The target is a HigA family addiction module antidote protein from Pseudomonadota.

Target sequence: MVTTAWHQLSATQGTPPGVPPRAPWHPGHFLNRNYLAPMGLSQTNAARLLGVSRRRLHELVRGQRSMTPDTAIRCALVFRSDATFWLALQAAWDNFQAWKLLRSRPGHAPGIR

Starting minibinder sequence: QSQAELYEERANLLDKAIKELMKEVKKGAAAGKKYLKKLRKSLKKITSSKRLQNFVIGSAEVVYKRMVKQ

The two are predicted to dock like this:
């Protein structure tokens, strides 16, 4: 019975597979801390290099906007990094936020953004 | 070990590497370059994953090159 399997998972301590046990990096925070700031790149210049609006980059580095596949590819091209890495950080962040909400009060729906 | 934990470990390794790189580049470009060589050796002791090694080193090299041009 599917319900029985779910109860067994819920009875175990810890997070489900794919959900980080502690708050993970937001990819925008990681981008700023490990690339933009060390390189001395202003958000204006970084947005120009990435070909995105200043507002889009600002929201990303503040953790208020998701790292999309489009932005992840742009980061990989400009900084010679790996688009899969950026997307994996975003997925871990989303899973962590969703798990937090699922463990809170029933019926509370997060704002979808 | 989950996929999410593997990528977080990669992120943490790069974050540490960038912190140390910034410290070394303050001493001069040559110290930063020497650190990058040591970093590759250190990564081989931590993991056998060539993909992880190349990710951390490649990212650190790009950041280094921009640091020293400033």
């Amino acid at each position: 019975m599917v319900t029985t399997a779910w109860h067994q998972l819920s009875a175990t301590q810890g997070t489900p597979p794919g959900v980080p046990p502690r708050a993970p990096w937001h990819p925008g925070h990681f981008l700023n801390r490990n690339y933009l700031a060390p390189m001395g790149l202003s958000q204006t210049n970084a947005a120009r290099l990435l070909g995105v609006s200043r507002r889009r980059l600002h929201e990303l580095v503040r953790g208020q906007r998701s790292m999309t596949p489009d932005t992840a590819i742009r980061c990989a091209l400009v900084f010679r990094s790996d688009a899969t890495f950026w997307l994996a950080l975003q997925a871990a962040w989303d899973n962590f936020q969703a798990w937090k909400l699922l463990r809170s009060r029933p019926g509370h729906a997060p704002g979808i953004r | 070990q989950s996929q999410a934990e593997l990528y977080e470990e990669r992120a943490n390794l790069l974050d540490k590497a960038i912190k140390e790189l910034m410290k070394e580049v303050k001493k001069g470009a040559a110290a930063g370059k020497k650190y990058l060589k040591k970093l590759r050796k250190s990564l081989k002791k931590i993991t056998s994953s060539k993909r992880l090694q190349n990710f951390v080193i490649g990212s650190a090299e790009v950041v280094y090159k921009r640091m020293v041009k400033q």

All structures and binding effects here are predicted by computation, and none is measured in a laboratory.

## Variant 1: Y7R+F55R

Would the binder be expected to bind better or worse after Y7R+F55R?

Result: Far worse, by prediction, and no reliable bound arrangement emerges. In the starting design, which remains the parent sequence, binder Y7 rests against target F85 and A88, and binder F55 against target D82 and F85. Replacing both rings with charged chains probably strips the nonpolar cover from target F85, though neither substitution is tested alone.

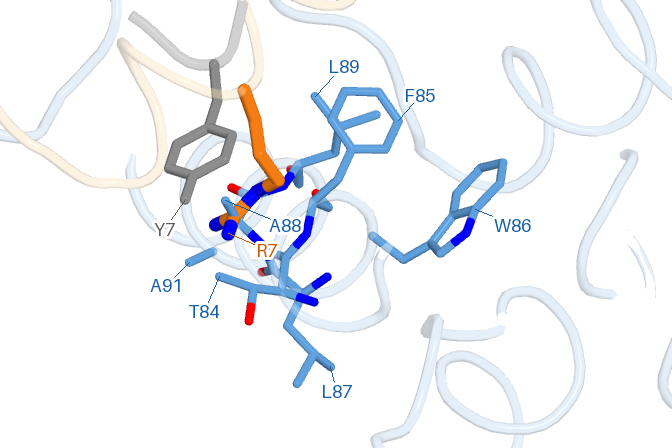
Y7R laid onto the parent's pose, with the old side chain gray, the new one orange and target residues including F85, A88 and L89 blue. Dashes in these pictures mark polar contacts in a single prediction; some don't hold up in repeat predictions, and the text doesn't count them.

## Variant 2: L14A

Does L14A confer improved recognition of the target?

Result: No, predicted recognition worsens sharply, and the binder cannot be placed with confidence. Binder L14, in helix 1, lies against target F30 and Y35. Alanine suits a helix but is short, so the likely cause is lost hydrophobic packing against these rings.

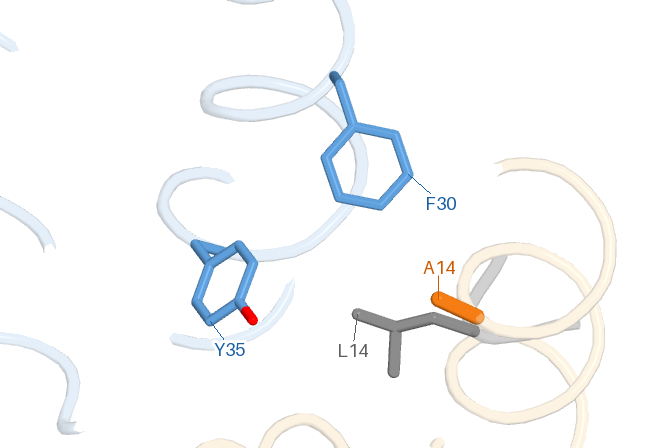
L14A beside target F30 and Y35.

## Variant 3: E5K+L14P

Should you expect E5K+L14P to leave binding intact, or change it?

Result: Expect a large change for the worse, with no dependable model of the complex. Binder E5, in a loop, only grazes target P21. L14P is the stronger suspect, since proline disturbs helices and is unlikely to reach target F30 and Y35 as leucine does, but the charge reversal may contribute.

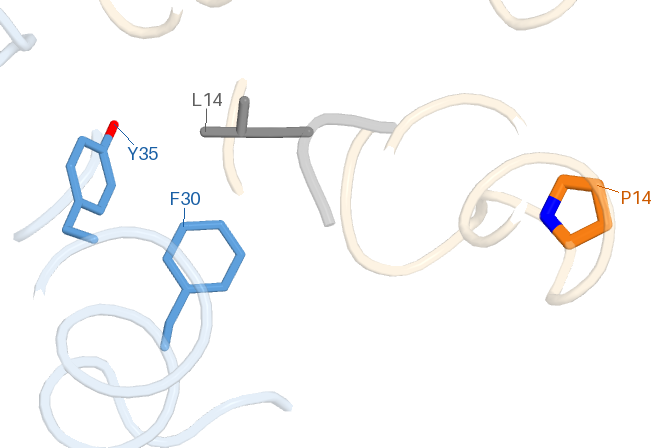
L14P laid onto the parent's pose, near target F30 and Y35.

## Variant 4: L14R+M22E

How does L14R+M22E look for binding?

Result: Very poor; predicted binding deteriorates greatly, and the binder's placement becomes uncertain. Both substitutions put charge at nonpolar contacts, with binder position 14 facing target F30 and Y35 and binder position 22 facing target P38. Every variant lacking L14 fares badly, which suggests that this spot needs hydrophobic bulk.

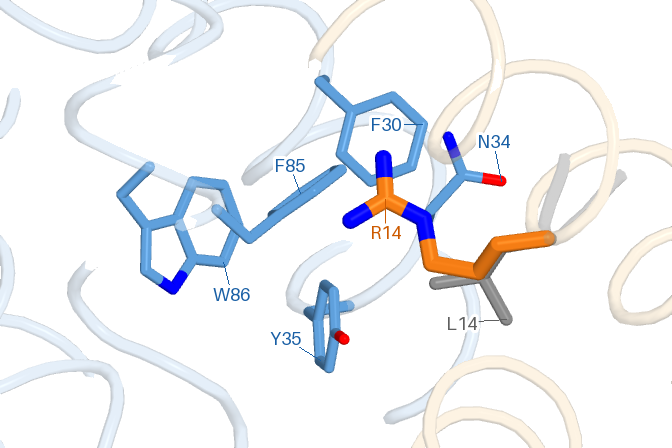
L14R laid onto the parent's pose, among target F30, N34, Y35, F85 and W86.

## Variant 5: R51N+M67I

What is the binding consequence of R51N+M67I?

Result: Essentially unaltered binding is predicted, so the parent sequence stays. In helix 3, binder R51 forms a salt bridge with target D82 that asparagine cannot supply. Binder I67 meets target P38 as methionine does, and binder Q70 gains a hydrogen bond to the backbone of target M39. The salt bridge appears dispensable, unless these other changes compensate.

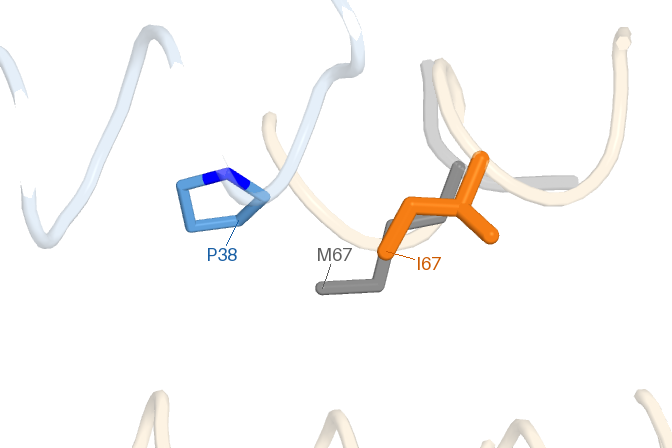
M67I next to target P38.

## Variant 6: A4L+R66L

Does A4L+R66L disrupt the binder's association with the target?

Result: Yes, modelled association weakens. Binder L4, in a loop, keeps alanine's contact with target G18 and adds target A91 and A92, while binder L66 still meets target M39. Elsewhere, packing is lost between binder A11 and target W25, and between binder S59 and target Y35. The pair may nudge the binder out of position, so that new contacts at the edge cost more central ones.

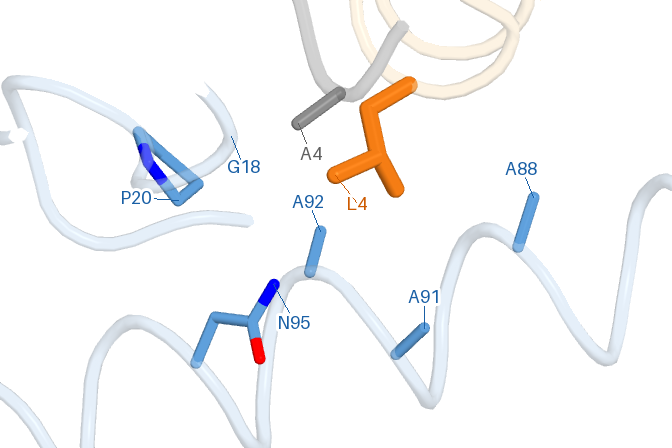
A4L near target G18, P20, A91 and A92.

## Variant 7: I18A

Would the binder be expected to bind better or worse after I18A?

Result: Much worse, according to the prediction, which finds no trustworthy pose. Binder I18, a helical turn beyond L14, sits against target N34 and P38. Alanine is probably too small to fill the space that the branched isoleucine occupies.

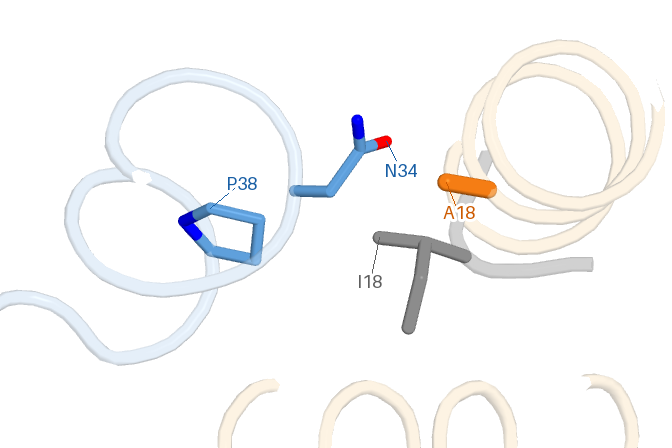
I18A beside target N34 and P38.

## Variant 8: S2R

Does S2R confer improved recognition of the target?

Result: Yes, predicted recognition improves, and this variant becomes the parent sequence. Binder S2, in a loop, brushes target G18, whereas arginine finds no lasting partner. Binder Y7 shifts from target F85 to target L89 and A92, and binder E8 loses its packing against target P24 and its hydrogen bond to the backbone of target W25. These contacts do not clearly explain the gain.

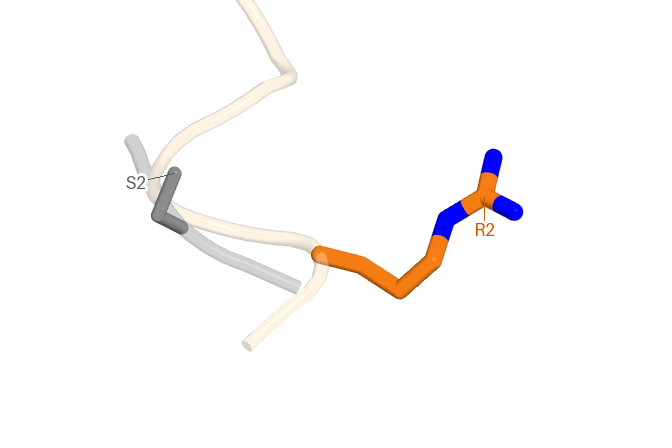
S2R with the old binder laid onto the new pose and no target residue near enough to draw.

## Variant 9: E20Q+R51Q

Should you expect E20Q+R51Q to leave binding intact, or change it?

Result: Expect it to stay about the same, and the parent sequence is kept. Binder position 20 has no stable target contact either way, and R51Q removes only a marginal contact with target D82. Binder N12 regains a hydrogen bond to target W25. Binder Y7 returns from target L89 and A92 to F85, suggesting that either placement is acceptable.

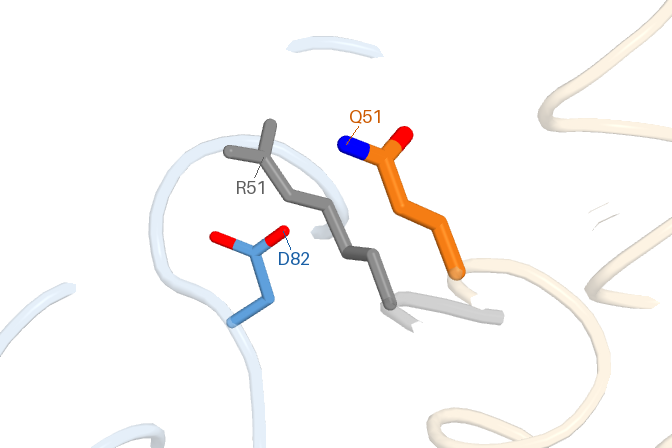
R51Q near target D82.

## Variant 10: N12I+R66F

How does N12I+R66F look for binding?

Result: Promising: predicted binding improves, and both substitutions enter the parent sequence. Binder F66 retains arginine's contacts with target M39 and L41 and also reaches target L49. Binder N12 only skims target W25, and I12 makes no consistent contact. An aromatic ring plausibly suits that hydrophobic patch better than a charged chain, although R66F is not tested alone.

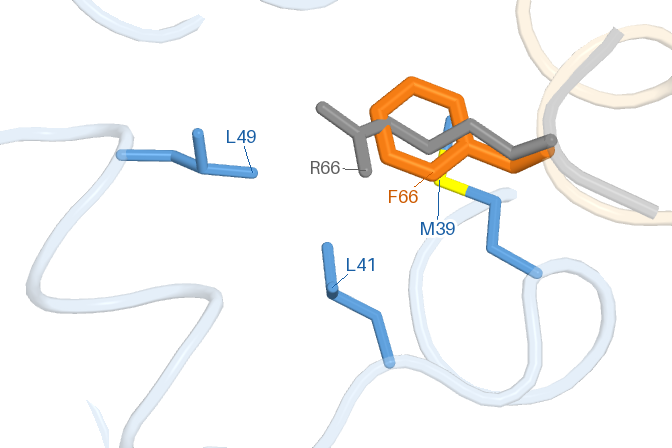
R66F against target M39, L41 and L49.

## Variant 11: Q3E+M22V

What is the binding consequence of Q3E+M22V?

Result: Computed binding is about unchanged, and neither substitution is kept. Binder loop position 3 does not engage the target before or after. Binder V22 hardly reaches target P38, on which the longer methionine rests, so close packing from this position seems less important than from binder I18.

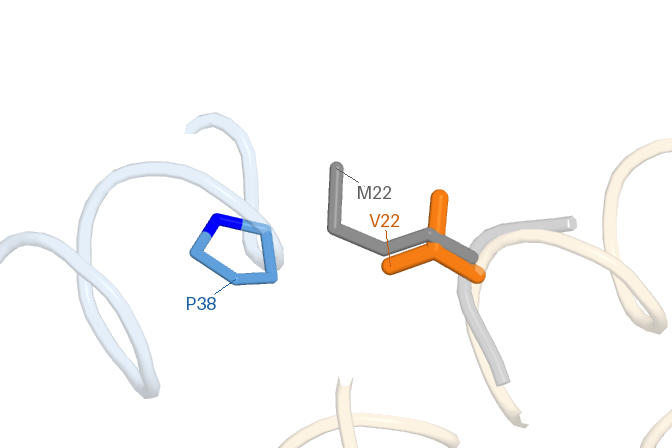
M22V near target P38.

## Variant 12: K19M+M67I

Does K19M+M67I disrupt the binder's association with the target?

Result: No, predicted association is largely unaffected, and the parent sequence stands. K19M removes a positive charge near target R33, while binder position 67 remains at the fringe of target P38 and M39. Binder F66 loses touch with target L49. Any relief of charge repulsion appears to be small or offset.

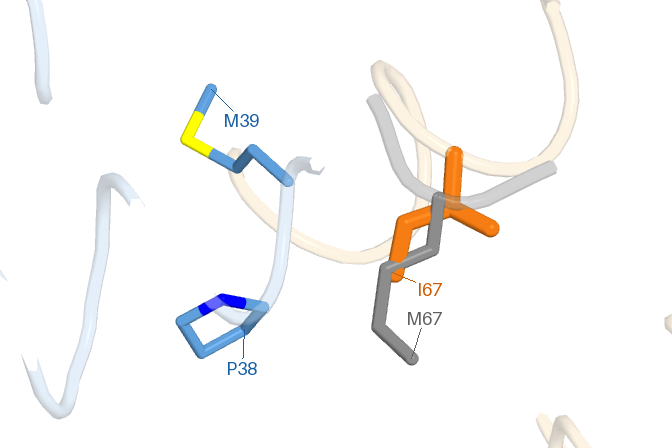
M67I beside target P38 and M39.

## Variant 13: R10M+D15E

Would the binder be expected to bind better or worse after R10M+D15E?

Result: Better, by prediction, and both helix 1 substitutions join the parent sequence. Binder M10 replaces arginine's salt bridge to target D82 with packing and stays against target F85. Binder E15 keeps the salt bridge to target R33 but gives up aspartate's packing against target W25 and N34 and its hydrogen bond to N34.

Elsewhere, binder R51 now reaches target T84, and the backbones of binder S59 and target R80 form a hydrogen bond. A nonpolar neighbour for target F85 and a better seated helix 3 may explain the gain, but the credit belongs to the pair.

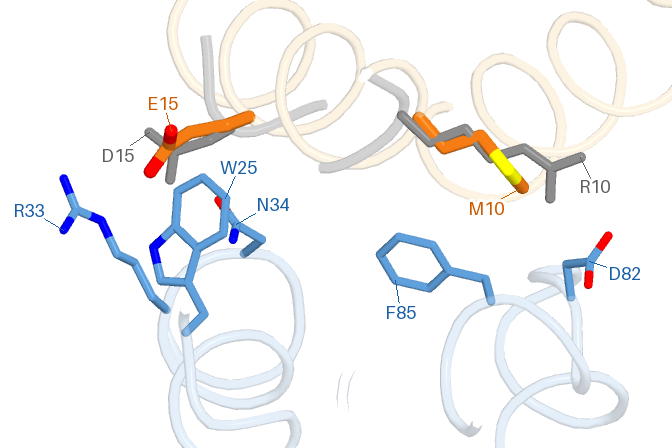
R10M+D15E with target W25, R33, N34, D82 and F85.

## Variant 14: R2T+E15D

Does R2T+E15D confer improved recognition of the target?

Result: No; modelled recognition is much the same, so the parent sequence keeps R2 and E15. Binder D15 recovers its contacts with target W25 and N34, and binder position 2 remains without a stable partner. Binder Y7 moves from target L89 and A92 to T84 and F85, and binder R51 leaves target T84. Either acid seems adequate opposite target R33. This hints that M10 drives the previous gain, though R2T clouds the comparison.

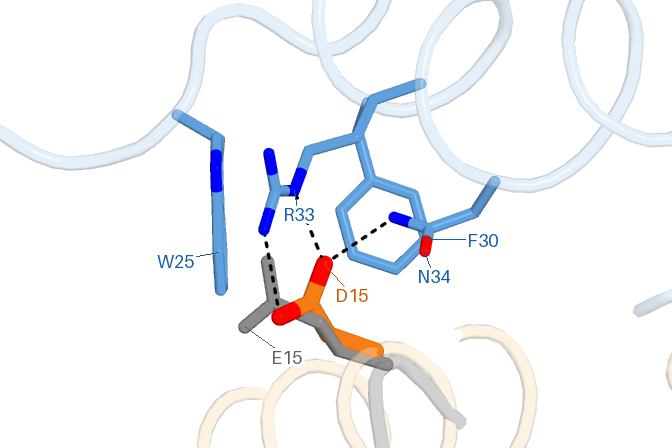
E15D near target W25, F30, R33 and N34.

## Variant 15: V62F

Should you expect V62F to leave binding intact, or change it?

Result: Expect a change for the worse. Binder V62, in helix 3, sits against target F79 and R80. Phenylalanine keeps these and adds target M39 and V78, while binder Y7 and R51 shift as in variant 14 and binder E15 meets target W25. The added contacts do not account for the decline, but the ring may be too bulky to fit comfortably.

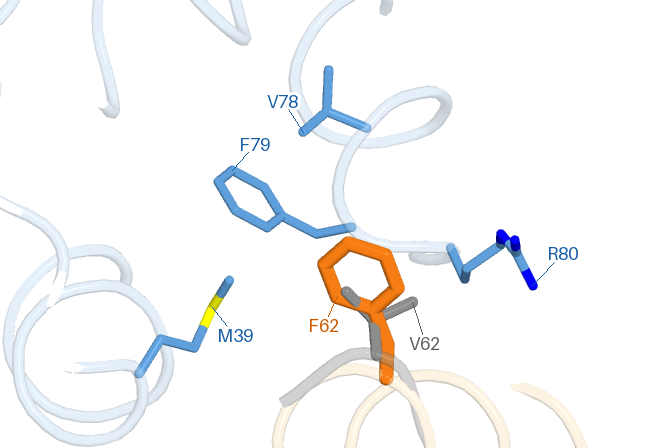
V62F among target M39, V78, F79 and R80.

## Variant 16: F55W+E61L

How does F55W+E61L look for binding?

Result: Very poor; computed binding falls steeply. Binder W55 touches target S81, D82 and F85 just as phenylalanine does, but binder M10 loses target D82. E61L abolishes a salt bridge with target R80 and leaves only a glancing contact. Crowding by the larger ring, the lost charge pair or both could be responsible.

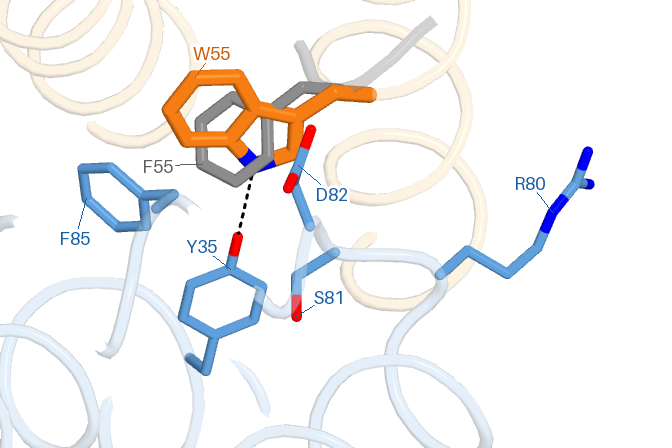
F55W with target Y35, R80, S81, D82 and F85.

## Variant 17: R51P+S59E

What is the binding consequence of R51P+S59E?

Result: Reduced binding is predicted. Binder P51 loses arginine's contacts with target D82 and T84. Binder E59 preserves serine's hydrogen bond and packing with target Y35 and adds target S81, but the backbone hydrogen bond to target R80 disappears. Since earlier variants tolerate asparagine or glutamine at binder position 51, the likelier causes are proline straining helix 3 or glutamate crowding a small site.

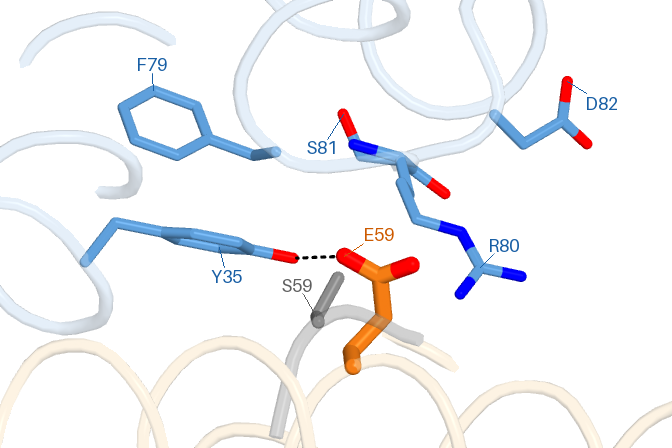
S59E near target Y35, F79, R80, S81 and D82.

## Variant 18: F55Y

Does F55Y disrupt the binder's association with the target?

Result: Yes, predicted association is weaker. Binder Y55 gains a hydrogen bond to target Y35 and stays against target S81 and F85, but no longer packs with target D82. Binder Y7 and R51 again shift as in variant 14. Tyrosine adds only a hydroxyl, and making room for it and removing its water may cost more than the new bond repays.

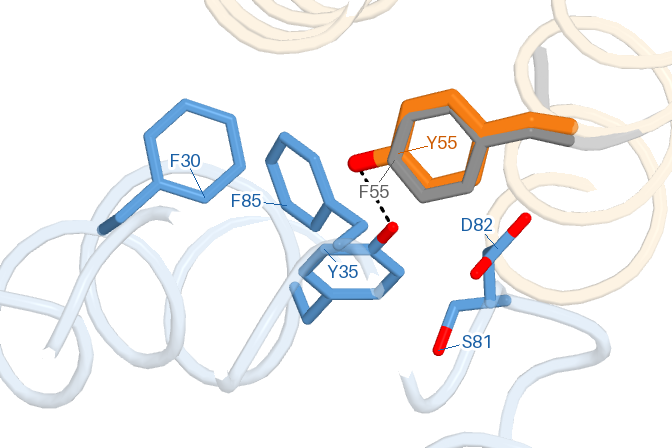
F55Y among target F30, Y35, S81, D82 and F85.

## Variant 19: Y7W+A11L

Would the binder be expected to bind better or worse after Y7W+A11L?

Result: Far worse, in a prediction that yields no convincing complex. In the parent sequence, binder Y7 lies along target A88, L89 and A92, and binder A11 nestles among target W25, F30 and F85. Leucine probably overfills this aromatic pocket, though the larger tryptophan may also interfere.

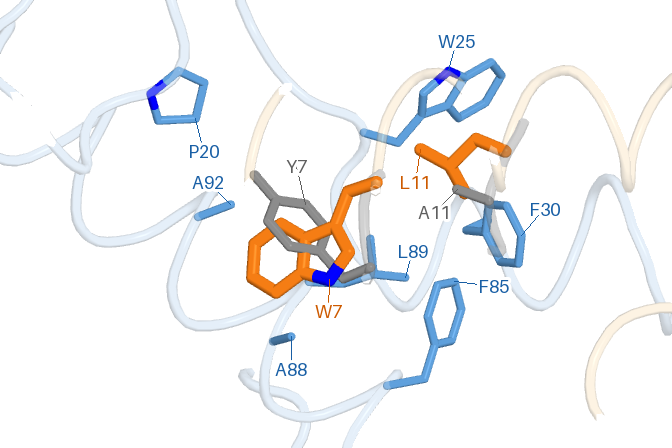
Y7W+A11L laid onto the parent's pose, with target W25, F30, F85, A88, L89 and A92.

## What the predictions favor

The best design overall is variant 13, which carries S2R+R10M+N12I+D15E+R66F. It is predicted to bind far better than the starting design, with a confidently modelled interface.

Final sequence: QRQAELYEEMAILLEKAIKELMKEVKKGAAAGKKYLKKLRKSLKKITSSKRLQNFVIGSAEVVYKFMVKQ

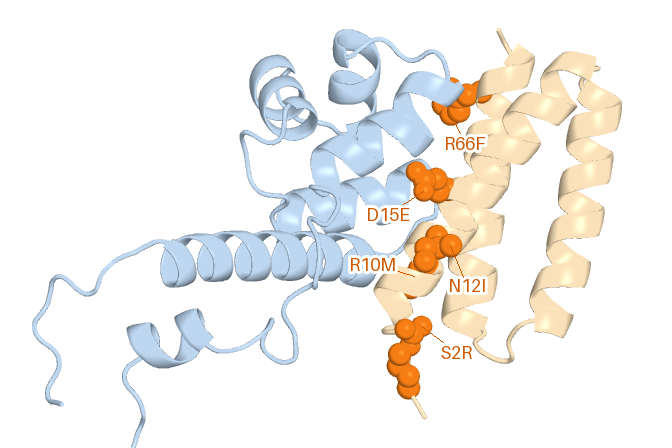
The whole final complex, with the target pale blue, the binder pale orange and the side chains that differ from the start as orange spheres.

The predictions favor a closely fitted, largely nonpolar face built from binder helices 1 and 3. The clearest evidence is for sizeable hydrophobic side chains at binder L14, against target F30 and Y35, and at binder I18, against target N34 and P38. Phenylalanine is preferred to tyrosine at binder position 55, beside target F85, and compact valine to phenylalanine at binder position 62, beside target F79.

With less certainty, paired substitutions support an aromatic Y7, small A11 and S59, and nonpolar M10 and F66 on the binder, the last covering target M39, L41 and L49. The favored design also sets acids opposite the target's arginines: aspartate or glutamate at binder position 15 for target R33, and binder E61 for target R80. Binder positions 3, 19, 20, 22, 51 and 67 appear to tolerate some change.

The predictions advise against shrinking the hydrophobic anchors, bringing charge or a hydroxyl into the nonpolar core, placing proline in the contact helices, and enlarging side chains that already fit, even when the larger residue touches more of the target.